# Reading a nanobody interface on a ClpS-like adaptor, one mutant at a time

The target is a ClpS core domain-containing adaptor protein from a marine metagenome. ClpS proteins are known for delivering selected substrates to a bacterial protease. The binder is a nanobody, a single antibody domain that grips mainly through three loops, CDR1 to CDR3. All structures and binding outcomes below were computed from models; none was measured.

Target sequence: MEIVIETPQIQDPKRHVKVRPKIKKPNLFAVILVNDNFTTMEFVIYILKTIFEKSDEEAMAIMLNVHQKGKGTAGVYPFQIAEQKAYETKMAAQANEYPLQVELDEIDT

Starting nanobody: QVQLQESGGGLVQTGGSLRLSCKASGRPLIFFSMAWSRQAPGKQREFVASIWSPLGETYYSGSVKGRFTVSRDNAKETVYLQMNDLKPEDSAVYYCAASGAIGGGDDPEDYSYWGRGTQVTVSS

Residues are numbered sequentially along each chain. In the starting model, the nanobody sat against target loop residues N35 to T40 and helix residues including M41, E42, I45, M63, L64 and H67. This surface is largely oily, with polar and acidic spots.

All three binder loops took part. In CDR1, R27 formed a salt bridge with target E42, and F31 lay against target E42 and I45. In CDR2, W52 covered target M41, M63, L64 and H67, while L55 met target L64. In CDR3, I102 reached into a pocket lined by target N35, M41, V44, M63 and V66. The backbones of G100, I102 and G103 hydrogen-bonded to the target, and A101 rested on target N37 and F38.

Each mutant below is compared with the parent, the best design so far.

## 1. R27S/F31V

Both changes fell in CDR1. R27 carried the salt bridge to target E42, and F31 rested on target E42 and I45. The first change swapped a positive charge for a small polar group; the second traded an aromatic ring for a smaller oily side chain.

The mutant was expected to reduce affinity sharply, so the parent stayed. The model gave no reliable placement, leaving no new contacts to read. A likely factor is that S27 has no charge to pair with E42, though the two changes were not separated.

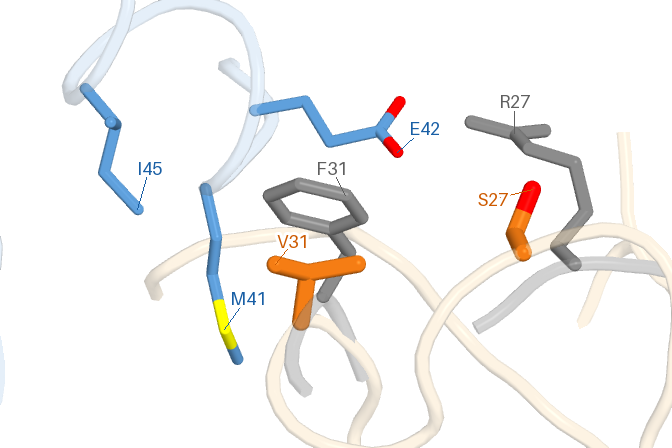
In this close-up of R27S/F31V, the old side chains are gray, the new ones orange, and target residues M41, E42 and I45 blue. Each close-up shows one of several predicted models, with close polar atoms joined by dashes; a bond that most other predictions lack is treated as absent in the text.

## 2. F31R/P54V/G100Q

This mutant touched all three loops. F31 in CDR1 lay on target E42 and I45, P54 in CDR2 made only slight contact with target M63, and G100 in CDR3 paired backbone to backbone with target M41.

It came out far behind in the prediction, and the parent was kept. No trustworthy pose emerged. One plausible problem is Q100, which put a sizeable side chain where glycine had none, but the other two changes may share the blame.

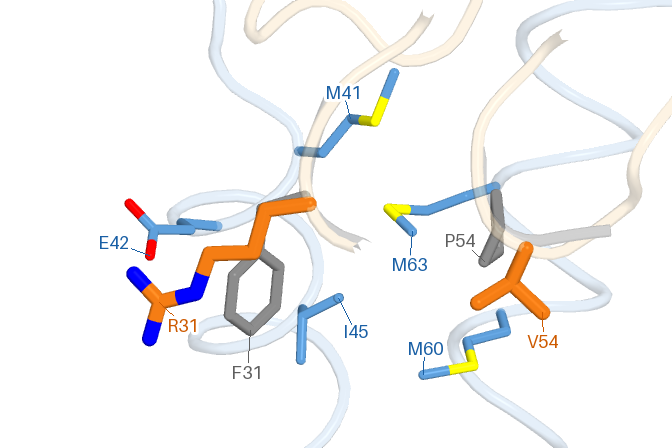
F31R and P54V are shown near target M41, E42, I45, M60 and M63, with the mutant laid onto the parent's pose.

## 3. I102G/G103I

These neighboring CDR3 changes almost exchanged two residues. I102 filled the pocket formed by target N35, M41, V44, M63 and V66, and its backbone bonded to target T39 and H67. G103 used its backbone to bond with target N35 and D36.

The pair was computed to be strongly unfavorable, and the parent remained in place. The mutant's binding position could not be modelled with confidence. G102 has no side chain to fill the oily pocket, which probably hurt; the added bulk of I103 may have hurt too.

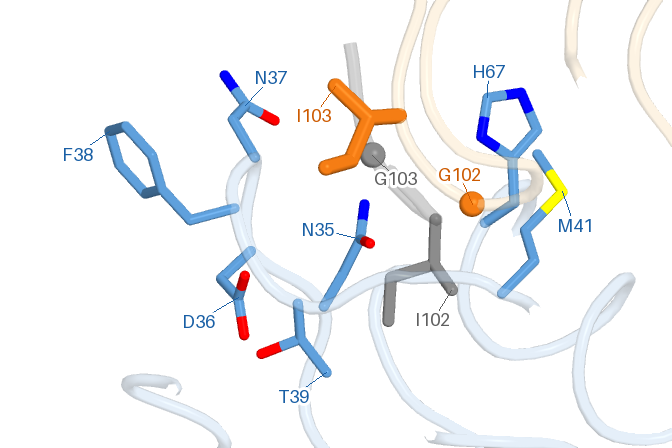
I102G and G103I are shown beside target N35, D36, N37, F38, T39, M41 and H67, with the mutant laid onto the parent's pose.

## 4. F32W/G105R

F32 in CDR1 grazed target M41. G105, in CDR3, had no steady contact with the target. The changes introduced a larger aromatic ring at 32 and a long, positively charged side chain at 105.

This mutant came out ahead in the prediction and became the new parent. Yet W32 still only grazed M41, R105 found no lasting partner, and the backbone bond from G103 to target N35 disappeared. The contacts therefore do not explain the predicted gain, nor show which change supplied it.

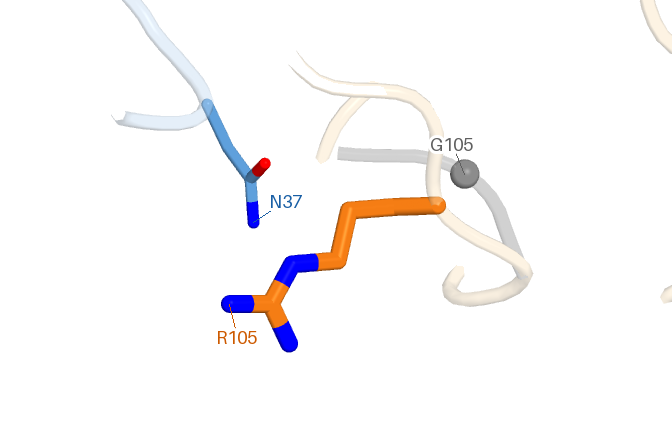
G105R is shown near target N37, with the old binder laid onto the new pose.

## 5. P54F/G103L

In the new parent, P54 in CDR2 lay against target M41, and G103 in CDR3 kept its backbone bond to target D36. Both changes installed larger oily side chains.

A large predicted loss followed, so the parent was unchanged. The model could not settle on a dependable pose. Extra bulk at one or both positions may have disturbed the close fit, but the pair does not say which mattered more.

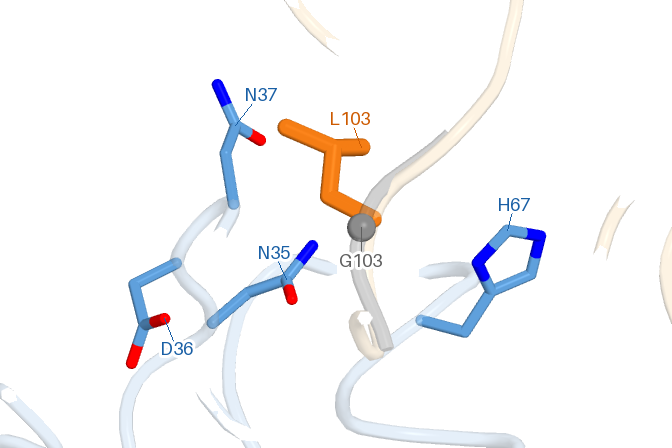
G103L is shown near target N35, D36, N37 and H67.

## 6. W32Y/P54V/D106L

W32 in CDR1 brushed target M41, and P54 in CDR2 rested on the same residue. D106 in CDR3 had no steady target contact; its change replaced a negative charge with an oily side chain.

The mutant was expected to reduce affinity, and the parent was retained. Y32 still brushed M41, V54 shifted its contact to target L64, and L106 gained nothing lasting. Losing P54's contact with M41 may have contributed, though any of the three changes could be responsible.

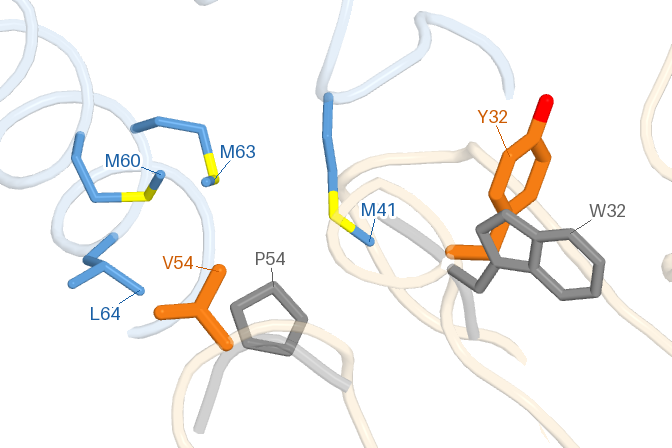
W32Y and P54V are shown near target M41, M60, M63 and L64.

## 7. P54M/S99Y

Here P54, the CDR2 residue against target M41, became a longer, flexible oily residue. S99 in CDR3, which had no steady target contact, became a large aromatic one.

The prediction put this mutant far behind, and the parent carried on. No dependable contacts could be assigned to either new residue. Both side chains were considerably larger than those they replaced, so crowding is a reasonable suspicion, not an established cause.

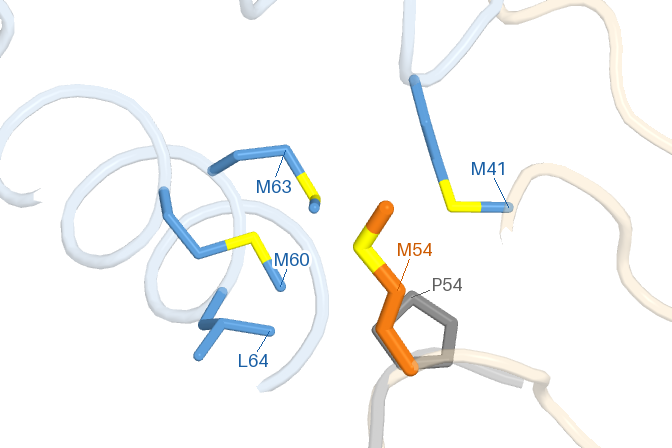
P54M is shown near target M41, M60, M63 and L64, with the mutant laid onto the parent's pose.

## 8. F31L/W32F/P108E

In this parent, F31 in CDR1 spread over target M41, E42, M60 and M63, while its neighbor W32 grazed M41. P108 in CDR3 had no steady target contact. The changes put a smaller oily residue at 31, restored the original F at 32, and added a negative charge at 108.

The result was computed to be about level with the parent, which was therefore kept. L31 held on to target E42 alone, F32 still grazed M41, and E108 stayed without a steady contact. L31 is still oily, which may be why the narrower contact cost so little.

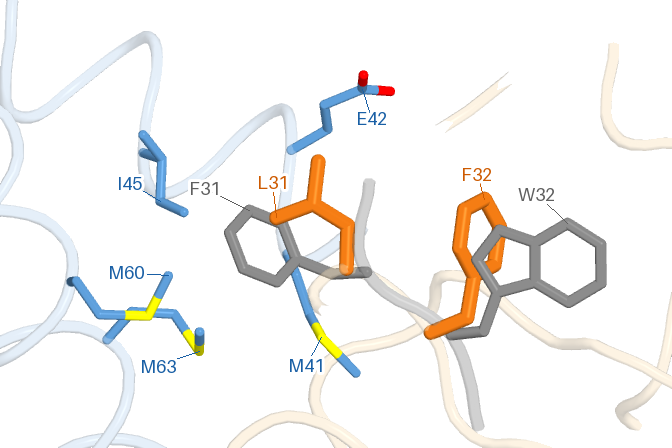
F31L and W32F are shown near target M41, E42, I45, M60 and M63.

## 9. Y59V/G100F/G103R

Y59 in CDR2 lightly touched target H67. In CDR3, the backbones of G100 and G103 bonded to target M41 and D36. The changes removed one aromatic ring and placed large side chains on two glycines.

This combination was computed to be strongly unfavorable; the parent stood. Its pose was too uncertain to interpret. The bulk added at the two glycines probably interfered with their close backbone approach, but Y59V cannot be cleared.

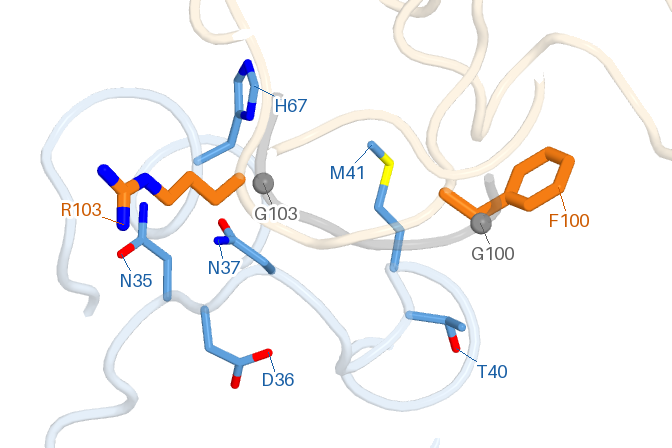
G100F and G103R are shown near target N35, D36, N37, T40, M41 and H67.

## 10. P54V/I102L

P54 in CDR2 rested on target M41. I102 in CDR3 met target M41, V44, M63, V66 and H67, with backbone bonds to T39 and H67. I102L kept the same number of carbons but moved the branch point.

A predicted loss resulted, and the parent was kept. V54 turned to target L64. L102 kept both backbone bonds and gained contact with target N35, but lost V44; nearby, A101 lost its contact with target N37. The different shape of leucine may have suited the pocket less well, with P54V a possible contributor.

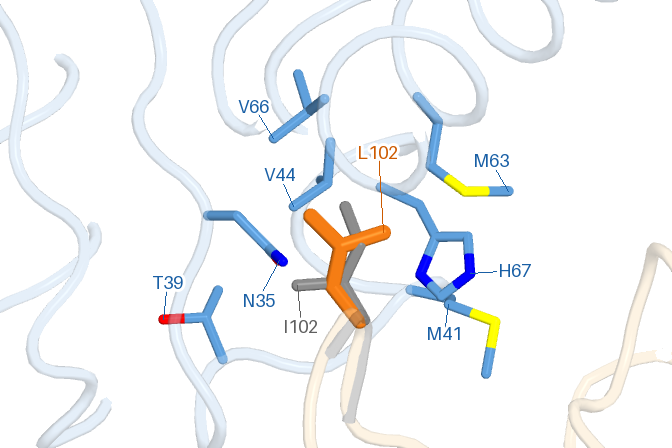
I102L is shown in the pocket formed by target N35, T39, M41, V44, M63, V66 and H67.

## 11. L55A/Y59R/I102P

Two changes were in CDR2: L55 lay on target L64 and Q68, and Y59 lightly touched target H67. The third altered I102, the CDR3 residue in the oily pocket.

The mutant was expected to reduce affinity greatly, so the parent was not replaced. No credible pose was available. A55 and P102 both offered less oily side chain than the residues they replaced, a likely weakness, but the contribution of each change remains unknown.

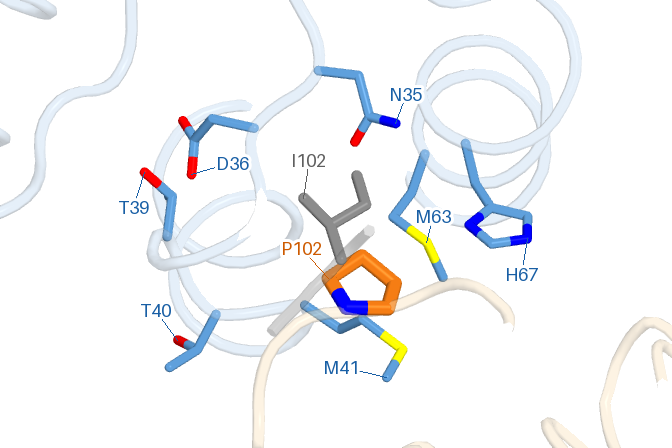
I102P is shown near target N35, D36, T39, T40, M41, M63 and H67, with the mutant laid onto the parent's pose.

## 12. G100A/I102L

G100 in CDR3 bonded through its backbone to target M41, and A100 would add just one methyl group. I102L again tried leucine in the pocket lined by target M41, V44, M63, V66 and H67.

This mutant came out behind in the prediction, leaving the parent in place. A100 kept the backbone bond and added contact with target T40. L102 kept its backbone bonds and gained N35, but lost side-chain contact with M41, V44 and H67. That poorer filling of the pocket is a plausible reason, although G100A may also have mattered.

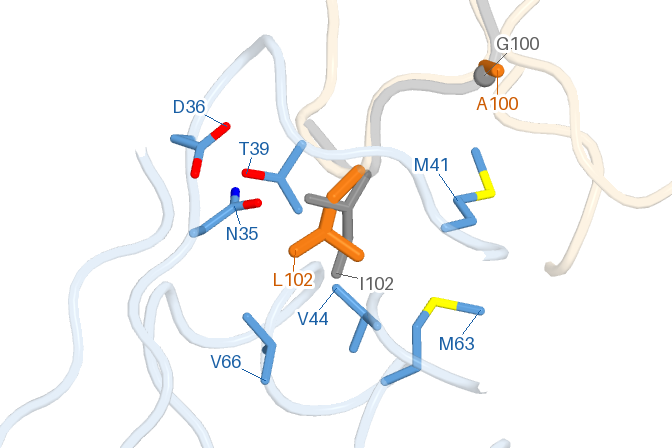
G100A and I102L are shown near target N35, D36, T39, M41, V44, M63 and V66.

## 13. I102Q/G103P

At the tip of CDR3, I102 filled the oily pocket and G103 made its backbone bond to target D36. I102Q introduced a polar side chain, and G103P a rigid ring.

A large predicted loss followed, and the parent continued. The model offered no firm binding pose. Polar Q102 was probably a poor match for the oily pocket, while rigid P103 may have added its own penalty.

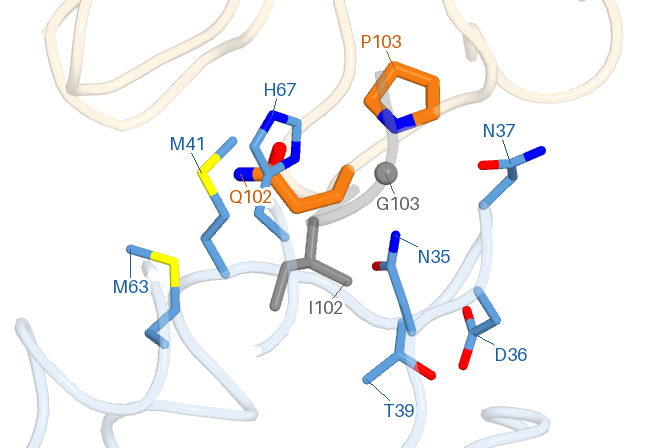
I102Q and G103P are shown near target N35, D36, N37, T39, M41, M63 and H67, with the mutant laid onto the parent's pose.

## 14. F31L/W32F/S33T

All three changes were neighbors in CDR1. F31 covered target M41, E42, M60 and M63; W32 and S33 each grazed M41. S33T added only a methyl group.

The trio was expected to enhance affinity and became the new parent. L31 now touched target M41, E42 and I45, while F32 and T33 still only grazed M41. The first two changes had come out level alongside P108E, so the difference lay in gaining S33T, omitting P108E, or both. The contacts do not settle which.

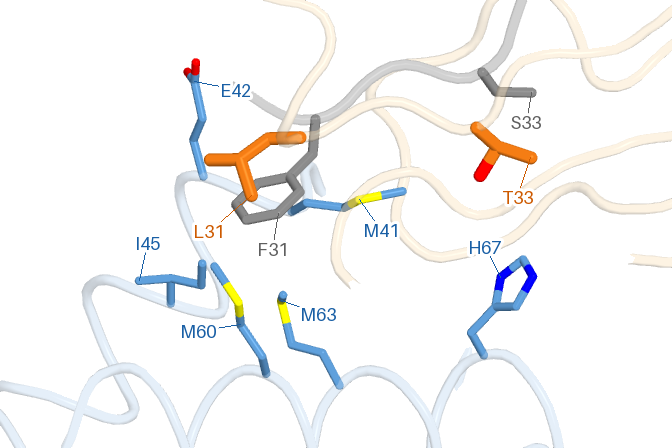
F31L and S33T are shown near target M41, E42, I45, M60, M63 and H67.

## 15. F32V/W52I/S99F

F32 in CDR1 and S99 in CDR3 both grazed target M41. W52 in CDR2 was far more engaged, covering target M41, M63, L64 and H67.

The prediction placed this mutant far behind, and the parent held. There was no reliable pose from which to read new contacts. I52 is smaller than tryptophan and lacks its aromatic surface, so lost coverage is a likely factor, though the other changes may have added to it.

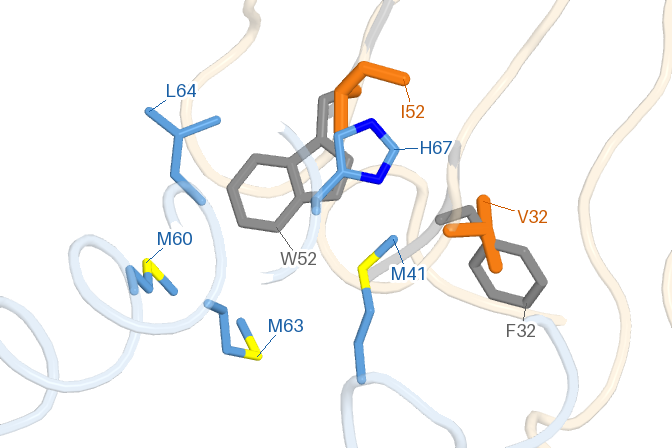
F32V and W52I are shown near target M41, M60, M63, L64 and H67, with the mutant laid onto the parent's pose.

## 16. L31F/F32Y/I102L

L31 in CDR1 met target M41, E42 and I45, and F32 grazed M41. I102 in CDR3 filled the pocket beside target M41, V44, M63 and V66. This mutant restored F31, added a hydroxyl group at 32, and placed leucine at 102.

It was computed to be unfavorable, and the parent was retained. F31 exchanged I45 for target M60, and Y32 still grazed M41. L102 gained N35 and H67 but lost V44, while keeping its backbone bonds. A less suitable shape at 102 is again plausible, but the three effects were not separated.

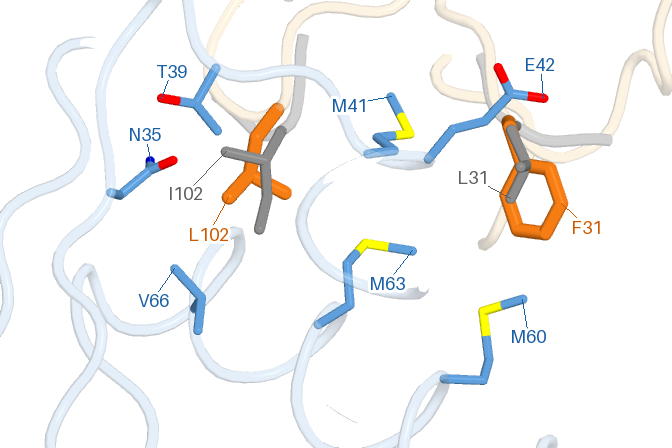
L31F and I102L are shown near target N35, T39, M41, E42, M60, M63 and V66.

## The best design and what this target wants

The best design overall was the mutant from trial 14. Relative to the start, it carries F31L/S33T/G105R; position 32 went to W and back to F. It has a large predicted gain over the start, with a moderately confident modelled interface.

Final nanobody: QVQLQESGGGLVQTGGSLRLSCKASGRPLILFTMAWSRQAPGKQREFVASIWSPLGETYYSGSVKGRFTVSRDNAKETVYLQMNDLKPEDSAVYYCAASGAIGGRDDPEDYSYWGRGTQVTVSS

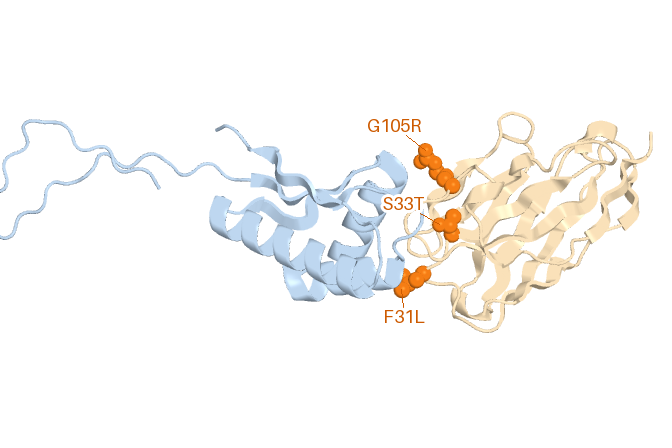
The whole final complex is shown with the target pale blue, the binder pale orange, and the side chains that differ from the start as orange spheres.

The predictions favor a binder that meets this target with a snug, mostly oily surface. At the center is binder position 102, where I filled the pocket around target M41, V44, M63 and V66. Mutants with L there fell behind, and those with G, P or Q fell far behind, always alongside other changes. Shape as well as oiliness therefore seems to matter.

Positions 100 and 103 favor G, whose backbone lies close to the target. Larger side chains at either position accompanied large predicted losses, and even A100 appeared in a weaker mutant. In CDR2, the safest choices are a broad aromatic W52, an oily L55, and P54; V, F and M at 54 all appeared in losing combinations.

In CDR1, a positive charge at 27 suits target E42. Position 31 accepted either F or L, and L was part of the best design, while V and R appeared only in mutants with large predicted losses. The benefits of T33 and R105 remain unexplained by their contacts.

What to avoid, then, is bulk on the CDR3 glycines, a polar or missing side chain in the central pocket, and loss of the charge facing E42. Because every mutant combined changes, these are well-supported starting points for single-change tests, not proven rules.